Mutations at the interface of a nanobody with a RelE/ParE family toxin

The target is a type II toxin-antitoxin system toxin of the RelE/ParE family, from the DPANN group of archaea. The site is a mostly helical surface near its N-terminus that mixes hydrophobic and charged side chains. All structures and outcomes here are computed, and real binding may differ from these predictions.

Target sequence: MSYQLKWSNLALESLEKLPFEIAERILKKLDQVKENPKHFIEGLVGLDFKKVRVGDYRVLVDLLENEKIIAIRDLGHRKNIYKKYKTD

Starting nanobody, 121 residues: QVQLVETGGGLVQPGGSLRLSCAASGFSVDVLGMGWARQVPGKGLEWVSYIRATGGIYYQDSVKGRFTISRDNAKSTVYLQMNSLKPEDTAVYYCATVRNIRGGRPGFASWGQGTQVTVSS

Backbone model:
């Protein structure tokens, strides 16, 4: 039932830049998500990857159900995170 | 909650070695940067070494070649191997998470309780 988290270097760098309080909230939420991913992981219109909400922050993920892996692509504030992905 | 516990301090003669351990709970040590700082008596807190979550390893100049930072993700533990110890290395050593690196200087948060290292003949 528990999924394994796999972090991209980009996501680790994004996490490193956040205030510690925010980083801690994200990590605590992801501990919940890996135990029940479908409850927390939401689709995105027009994008192949999915998201997890943590307050004003978004964690962009791929859910690899066969491997039991949540691949963490990136994270950031909801106002900014999609800018680098939605411009085709 | 993130909790960090340091062990491995003690009294050692100049030229000796010690290995400090930092056991982490509440997170995996490979997702947050981790580092060591020390409080020298009568002086401020200074960073010693850190390892970024992405794997980069950094040392302050006064400890390069003598100290080695490493991590064991399976044990959620970060280590500081201290060789060729000098009296000026005497301090309380703290483990902490590393945040907001700017110009190579780390910010630290979530401190452990500290472990005393005393280098004296």
């Amino acid at each position: 039932m528990s999924y394994q988290l796999k972090w991209s270097n980009l996501a680790l760098e994004s996490l490193e830049k956040l205030p510690f309080e925010i980083a801690e909230r994200i990590l605590k939420k992801l501990d919940q998500v890996k135990e029940n991913p479908k409850h927390f992981i939401e689709g995105l219109v027009g994008l192949d990857f999915k998201k997890v909400r943590v307050g004003d922050y978004r964690v962009l993920v791929d859910l690899l159900e066969n491997e039991k892996i949540i691949a963490i692509r990136d994270l950031g504030h909801r106002k900014n995170i999609y800018k680098k992905y939605k411009t085709d | 909650q993130v909790q960090l516990v340091e062990t491995g301090g003690g009294l050692v003669q100049p030229g000796g070695s010690l290995r400090l351990s930092c056991a982490a709970s509440g997170f995996s040590v490979d997702v947050l940067g981790m580092g060591w700082a020390r409080q020298v008596p009568g002086k401020g807190l200074e960073w010693v070494s850190y390892i970024r979550a992405t794997g980069g390893i950094y040392y302050q100049d006064s400890v390069k070649g003598r100290f080695t930072i490493s991590r064991d993700n399976a044990k959620s533990t970060v280590y500081l191997q201290m060789n060729s110890l000098k009296p000026e290395d005497t301090a309380v050593y703290y483990c902490a998470t590393v945040r907001n690196i700017r110009g190579g200087r780390p910010g630290f948060a979530s401190w452990g309780q500290g472990t005393q290292v005393t280098v004296s003949s």

Residues are numbered sequentially along each chain, without an antibody numbering scheme. In the starting model, the nanobody's CDR1 lies against target W7, L12, L15 and L27, and CDR2 meets target N9, L12 and E16. CDR3 and framework residue V2 gather around target F20. Every mutation is in the nanobody, and each mutant is built on and compared with the current lead, initially this starting design.

S110W, compared with the current lead, is predicted to reduce affinity for the target sharply. The small CDR3 serine rests against target F20, whereas the tryptophan mutant cannot be placed reliably on the target. An indole may be too bulky for a spot that several binder residues already share, and the serine stays.

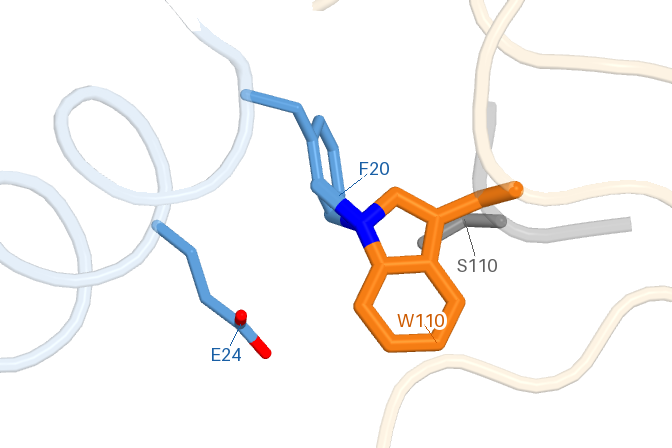
S110W near target F20 and E24, with the old side chain in gray, the new one in orange and target residues in blue. Throughout, dashed lines are the polar contacts of just the one model drawn; only those that persist from model to model count as bonds in the text.

For the V31F/R52Y mutant, the predicted strength of binding shrinks greatly. V31 in CDR1 fits against target W7, L12 and L27, and R52 in CDR2 forms a salt bridge with target E16. The mutant has no dependable binding geometry. Phenylalanine could crowd the hydrophobic patch and tyrosine cannot supply the positive charge, so either could be responsible, and neither is kept.

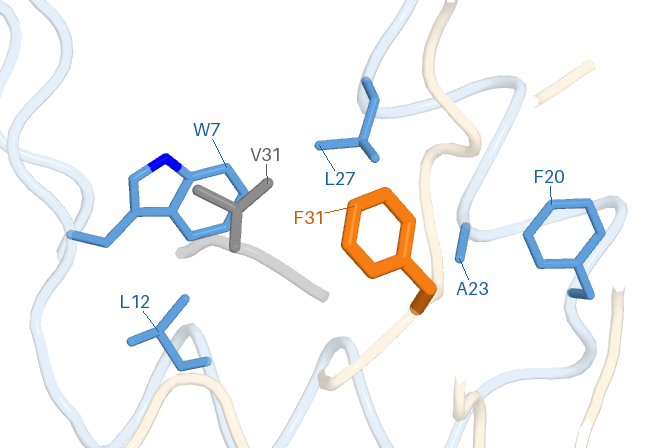
V31F laid onto the earlier design's pose, with target W7, L12, F20, A23 and L27.

V31L/T97Q is a probable impairment, according to the model. Leucine keeps position 31 hydrophobic but reaches farther than valine, while glutamine replaces a compact CDR3 threonine that touches target F20. The mutant's placement is uncertain, so its new contacts cannot be read, and the lead is unchanged.

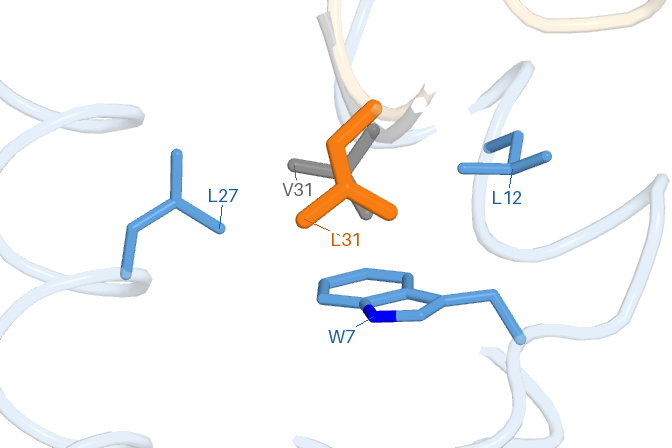
V31L with target W7, L12 and L27.

Predicted binding, given V31L/A109G, drops. Alongside the same leucine, glycine removes the methyl group that CDR3 residue A109 sets against target F20. The complex is again poorly defined, and the pair is discarded. The shared V31L is a suspect in both losses, although it is not tested alone.

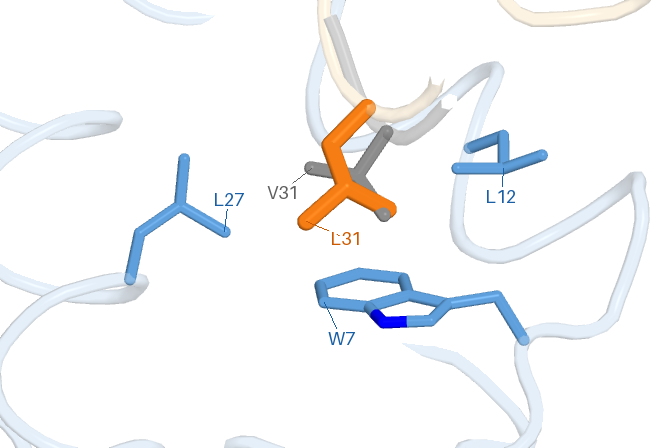
V31L in the V31L/A109G mutant, with target W7, L12 and L27.

L32W/T97Y/R99N is expected to bind more weakly than the current lead. In the lead, CDR1 residue L32 contacts target L15 and L27. T97 and R99 both touch target F20, and R99 also hydrogen-bonds to the backbone of target L18. No trustworthy complex emerges for the mutant, which is set aside. The added aromatic rings may overfill the interface, but their effects cannot be separated from the loss of the arginine.

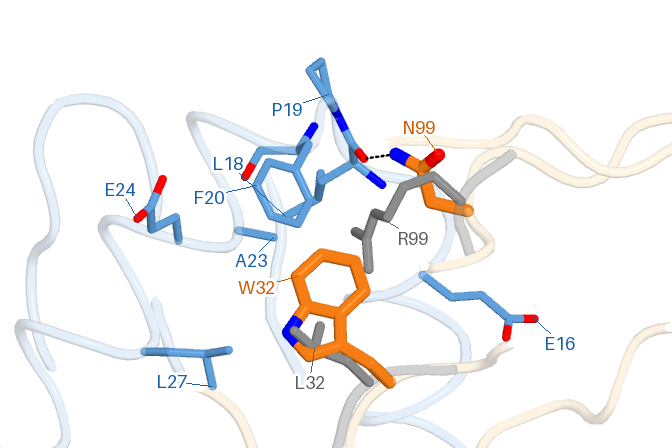
R99N and L32W, with target residues including L18, F20 and L27.

For T97R/A109F, computed binding strength falls steeply. Both original residues are small and lie against target F20, and with larger replacements the model finds no convincing arrangement. As with S110W, the likely lesson is that the space around this ring is limited. The starting design remains the lead.

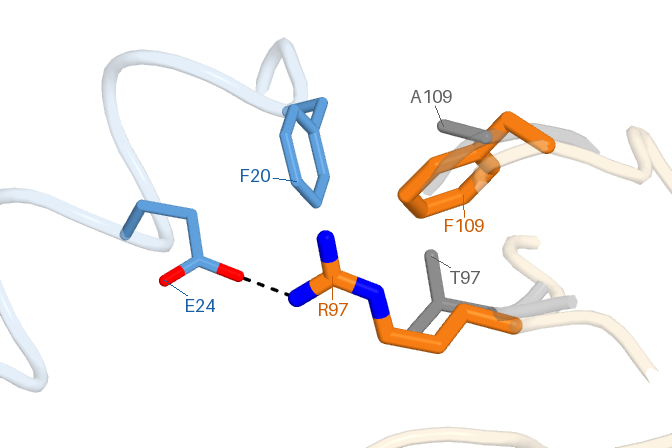
T97R and A109F with target F20 and E24.

V31A/R99G is a probable improvement in the predictions. A31 keeps the contact with target W7 but gives up L12 and L27. G99 loses the arginine's hydrogen bond to target L18 and its contact with F20, and only grazes E16. Elsewhere, binder F27 in CDR1 gains contacts with target E24 and L27, while V2 loses its F20 contact and its backbone hydrogen bond to E24, and L32 leaves target L15. Smaller side chains may let the loops settle differently, though neither mutation can be credited alone. This mutant becomes the current lead.

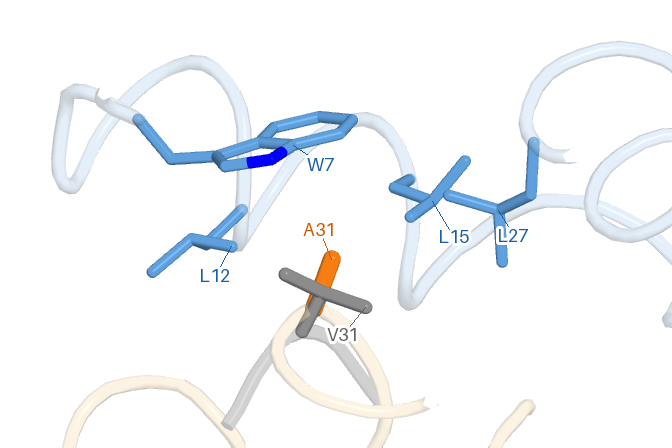
V31A with target W7, L12, L15 and L27.

Modelled binding, given A31L/R52H/N100V, drops sharply. The mutations restore bulk beside target W7, replace the salt-bridging arginine with a shorter, mostly neutral histidine, and put a β-branched residue where the backbone of N100 in CDR3 hydrogen-bonds to that of target E16. Any of these could explain why the mutant lacks a well-defined pose. None is carried forward.

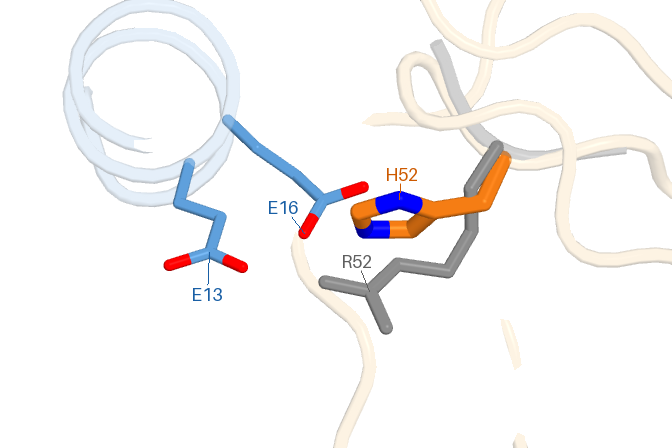
R52H laid onto the earlier design's pose, with target E13 and E16.

A31E/L32W is predicted to reduce affinity greatly. In the lead, A31 touches target W7 and L32 touches target L27, but the mutant's contacts cannot be assigned with confidence. A carboxylate and a large indole are both plausibly poor fits for this closely fitted hydrophobic patch, and the lead stands.

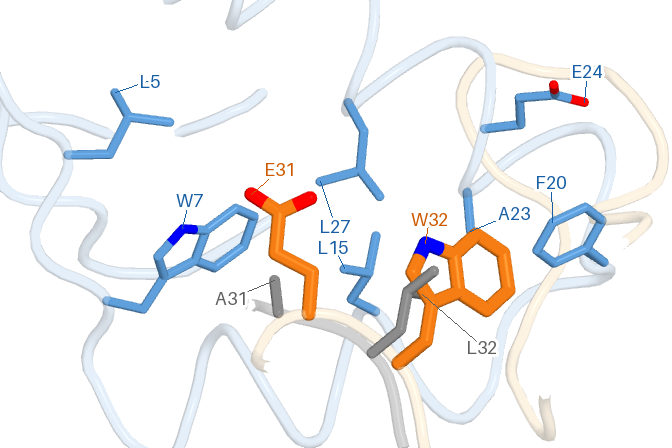
L32W and A31E laid onto the earlier design's pose, with target residues including W7, L15 and L27.

For the R102G mutant, the predicted strength of binding grows. Neither arginine nor glycine at this CDR3 position makes a persistent contact with the target, so the effect appears indirect. Binder N100 trades its backbone hydrogen bond with target E16 for a hydrogen bond to the backbone of K17 and a contact with L18, and binder L32 now reaches target F20. Glycine may allow the loop a more suitable conformation. R102G joins the lead.

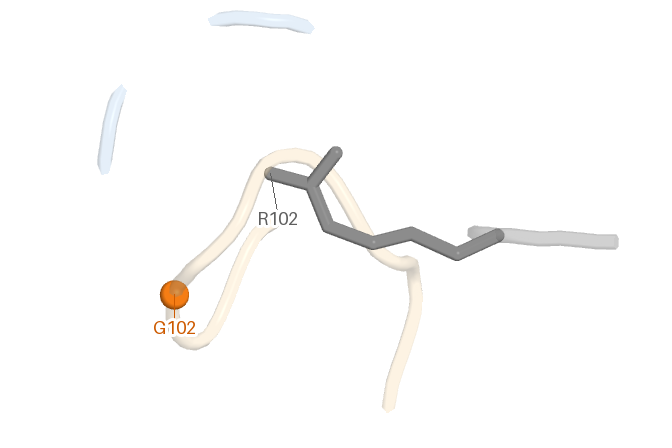
R102G with the old binder laid onto the new pose, where no target residue is close enough to be drawn.

G99Y/N100Q/S110L is, by the model, a probable and large impairment. In the lead, N100 lies along target K17, L18 and P19 and hydrogen-bonds to the backbones of K17 and F20, whereas Q100 contacts E16 and pairs with its backbone instead. Position 99 goes from brushing target F20 to brushing E16, L18 and P19. L110 meets F20 more fully than serine does, but binder F27 loses target E24 and K28, and L32 loses F20. The larger CDR3 residues may pull CDR1 away from the target, and all three are dropped.

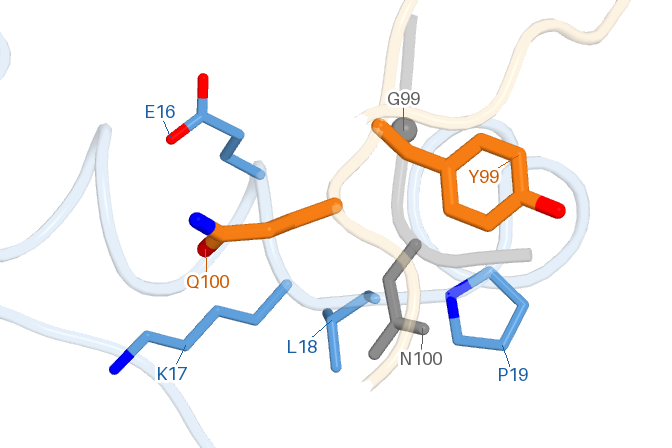
N100Q and G99Y with target E16, K17, L18 and P19, the old binder laid onto the new pose.

Predicted binding, given I101P, falls steeply. I101 in CDR3 has no lasting target contact, yet the proline mutant cannot be positioned with confidence. Lost contacts do not explain this. Proline may restrict the backbone in a way that does not suit the loop with its present neighbours, and the lead is unchanged.

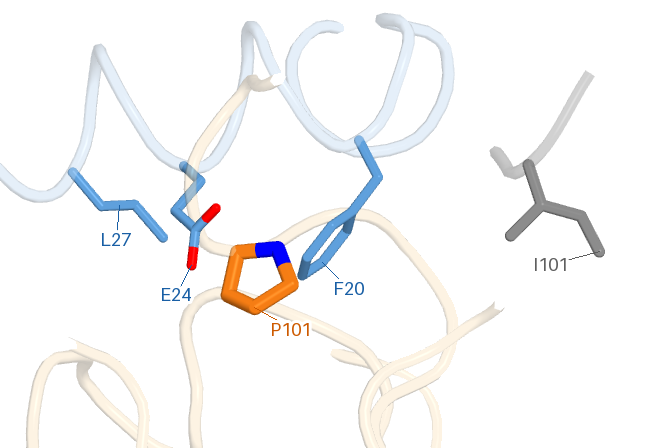
I101P laid onto the earlier design's pose, with target F20, E24 and L27.

R52N is expected to weaken binding greatly. The short, neutral asparagine cannot reproduce the arginine's salt bridge with target E16, and the modelled complex becomes unreliable. This single mutation isolates position 52 and agrees with the tyrosine and histidine mutants, suggesting that a long, positively charged side chain matters here. R52 is retained.

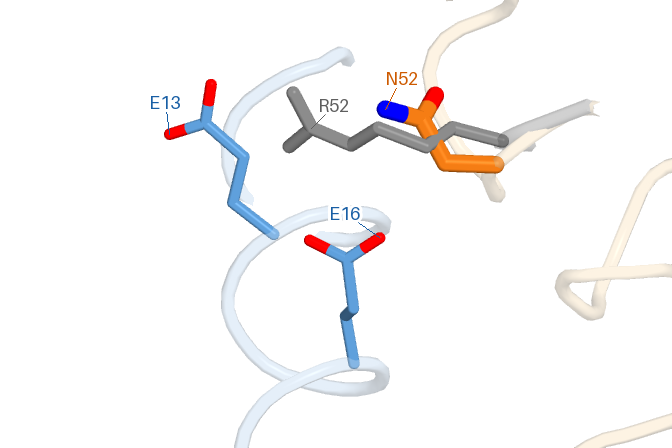
R52N laid onto the earlier design's pose, with target E13 and E16.

For L32M, the computed strength of binding shrinks greatly. Methionine touches the same target residues as leucine, F20 and L27, so the contacts do not account for the loss. The branched, less flexible leucine may simply fit this surface better, and it stays.

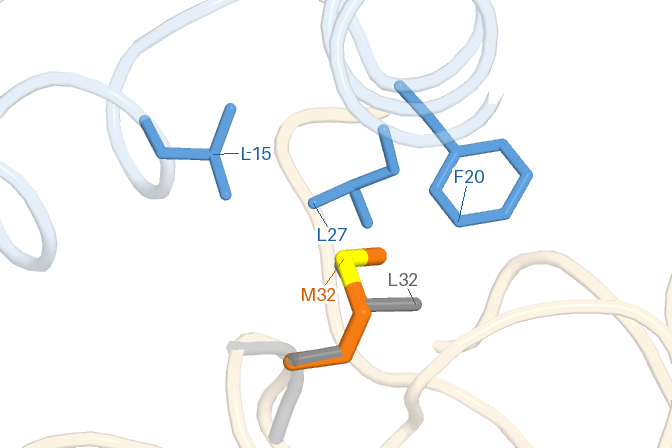
L32M with target L15, F20 and L27.

F27I/D30N, both in CDR1, is a probable improvement in modelled binding. Binder I27 keeps the phenylalanine's contacts with target E24 and K28, though not with target L27. Position 30 makes no stable contact before or after. Isoleucine may suit the aliphatic parts of those charged side chains, or removing a negative charge may help, but the two effects are not separated. Both mutations enter the lead.

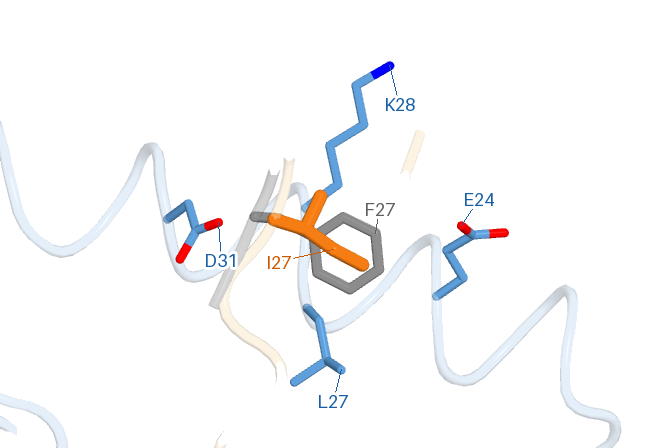
F27I with target E24, L27, K28 and D31.

Predicted binding, given A53I/S110K, drops sharply. A53 in CDR2 sits against target L12, and S110 lies at the edge of target F20 and E24. Although lysine could in principle pair with E24, the mutant has no reliable placement. Extra bulk at either position may be the cause, and both small residues are kept.

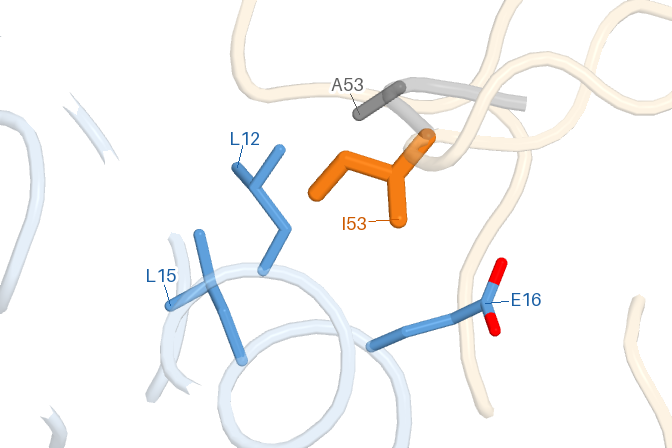
A53I with target L12, L15 and E16.

N100F/I101P/G107Q, compared with the current lead, is predicted to enhance affinity for the target. F100 gives up the asparagine's interactions along target K17 to F20, and instead rests against E16 and hydrogen-bonds to it backbone to backbone. P101 lightly touches target E16, K17 and L18, while position 107, also in CDR3, still makes no steady contact. Binder G102 gains a backbone hydrogen bond with the backbone of target K17, and V2 and S110 settle against F20 as L32 leaves it. Since I101P alone is strongly unfavorable in the predictions, its effect seems to depend on the surrounding sequence. Likewise, Q100 makes the same contacts as F100 in a much poorer mutant, so those contacts alone do not explain the gain. All three mutations are kept.

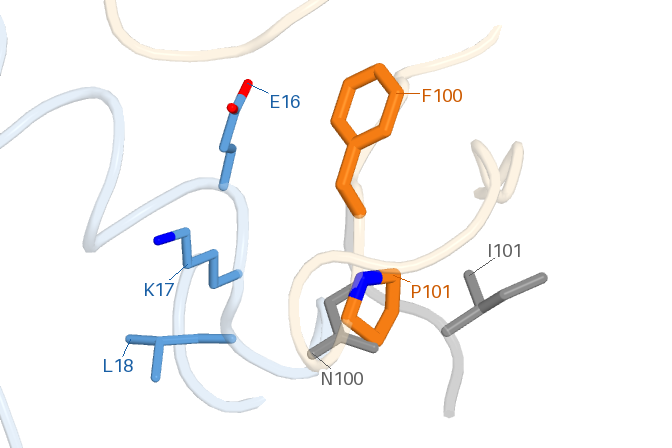
N100F and I101P with target E16, K17 and L18, the old binder laid onto the new pose.

This last mutant is the best design overall, carrying F27I/D30N/V31A/R99G/N100F/I101P/R102G/G107Q. Its modelled interface is confident, and it is predicted to bind far better than the starting nanobody.

Final sequence: QVQLVETGGGLVQPGGSLRLSCAASGISVNALGMGWARQVPGKGLEWVSYIRATGGIYYQDSVKGRFTISRDNAKSTVYLQMNSLKPEDTAVYYCATVGFPGGGRPQFASWGQGTQVTVSS

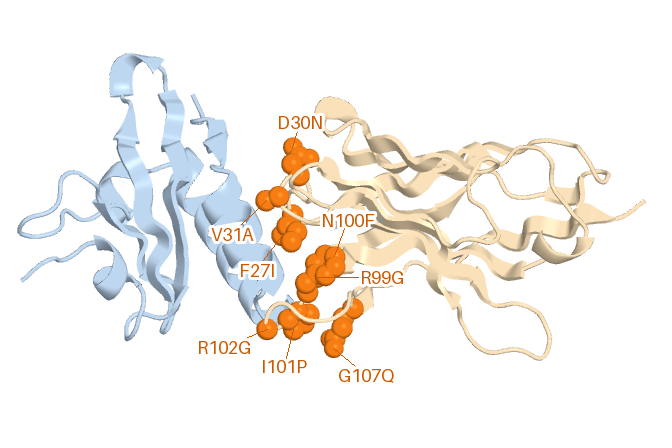
The final complex, with the target in pale blue, the binder in pale orange and side chains that differ from the start as orange spheres.

The predictions favor a binder that offers arginine at position 52 to target E16 and surrounds target F20 with compact side chains, here V2, T97, A109 and S110. They favor alanine at 31 against target W7, leucine at 32 against target L27, and the small A53 and T54 against target L12. Binder I27 covers target E24, L27 and K28, with the backbone of V2 also hydrogen-bonding to E24. In CDR3, the preferred arrangement is glycine at 99 and 102 flanking F100 and P101, with backbone hydrogen bonds to target E16 and K17. Of the retained mutations, only R102G is shown to help by itself. The predictions argue against losing the charge at 52, replacing leucine at 32, introducing P101 alone, or adding bulk at 31, 53, 97, 109 and 110, although most of the evidence on bulk comes from combined mutations.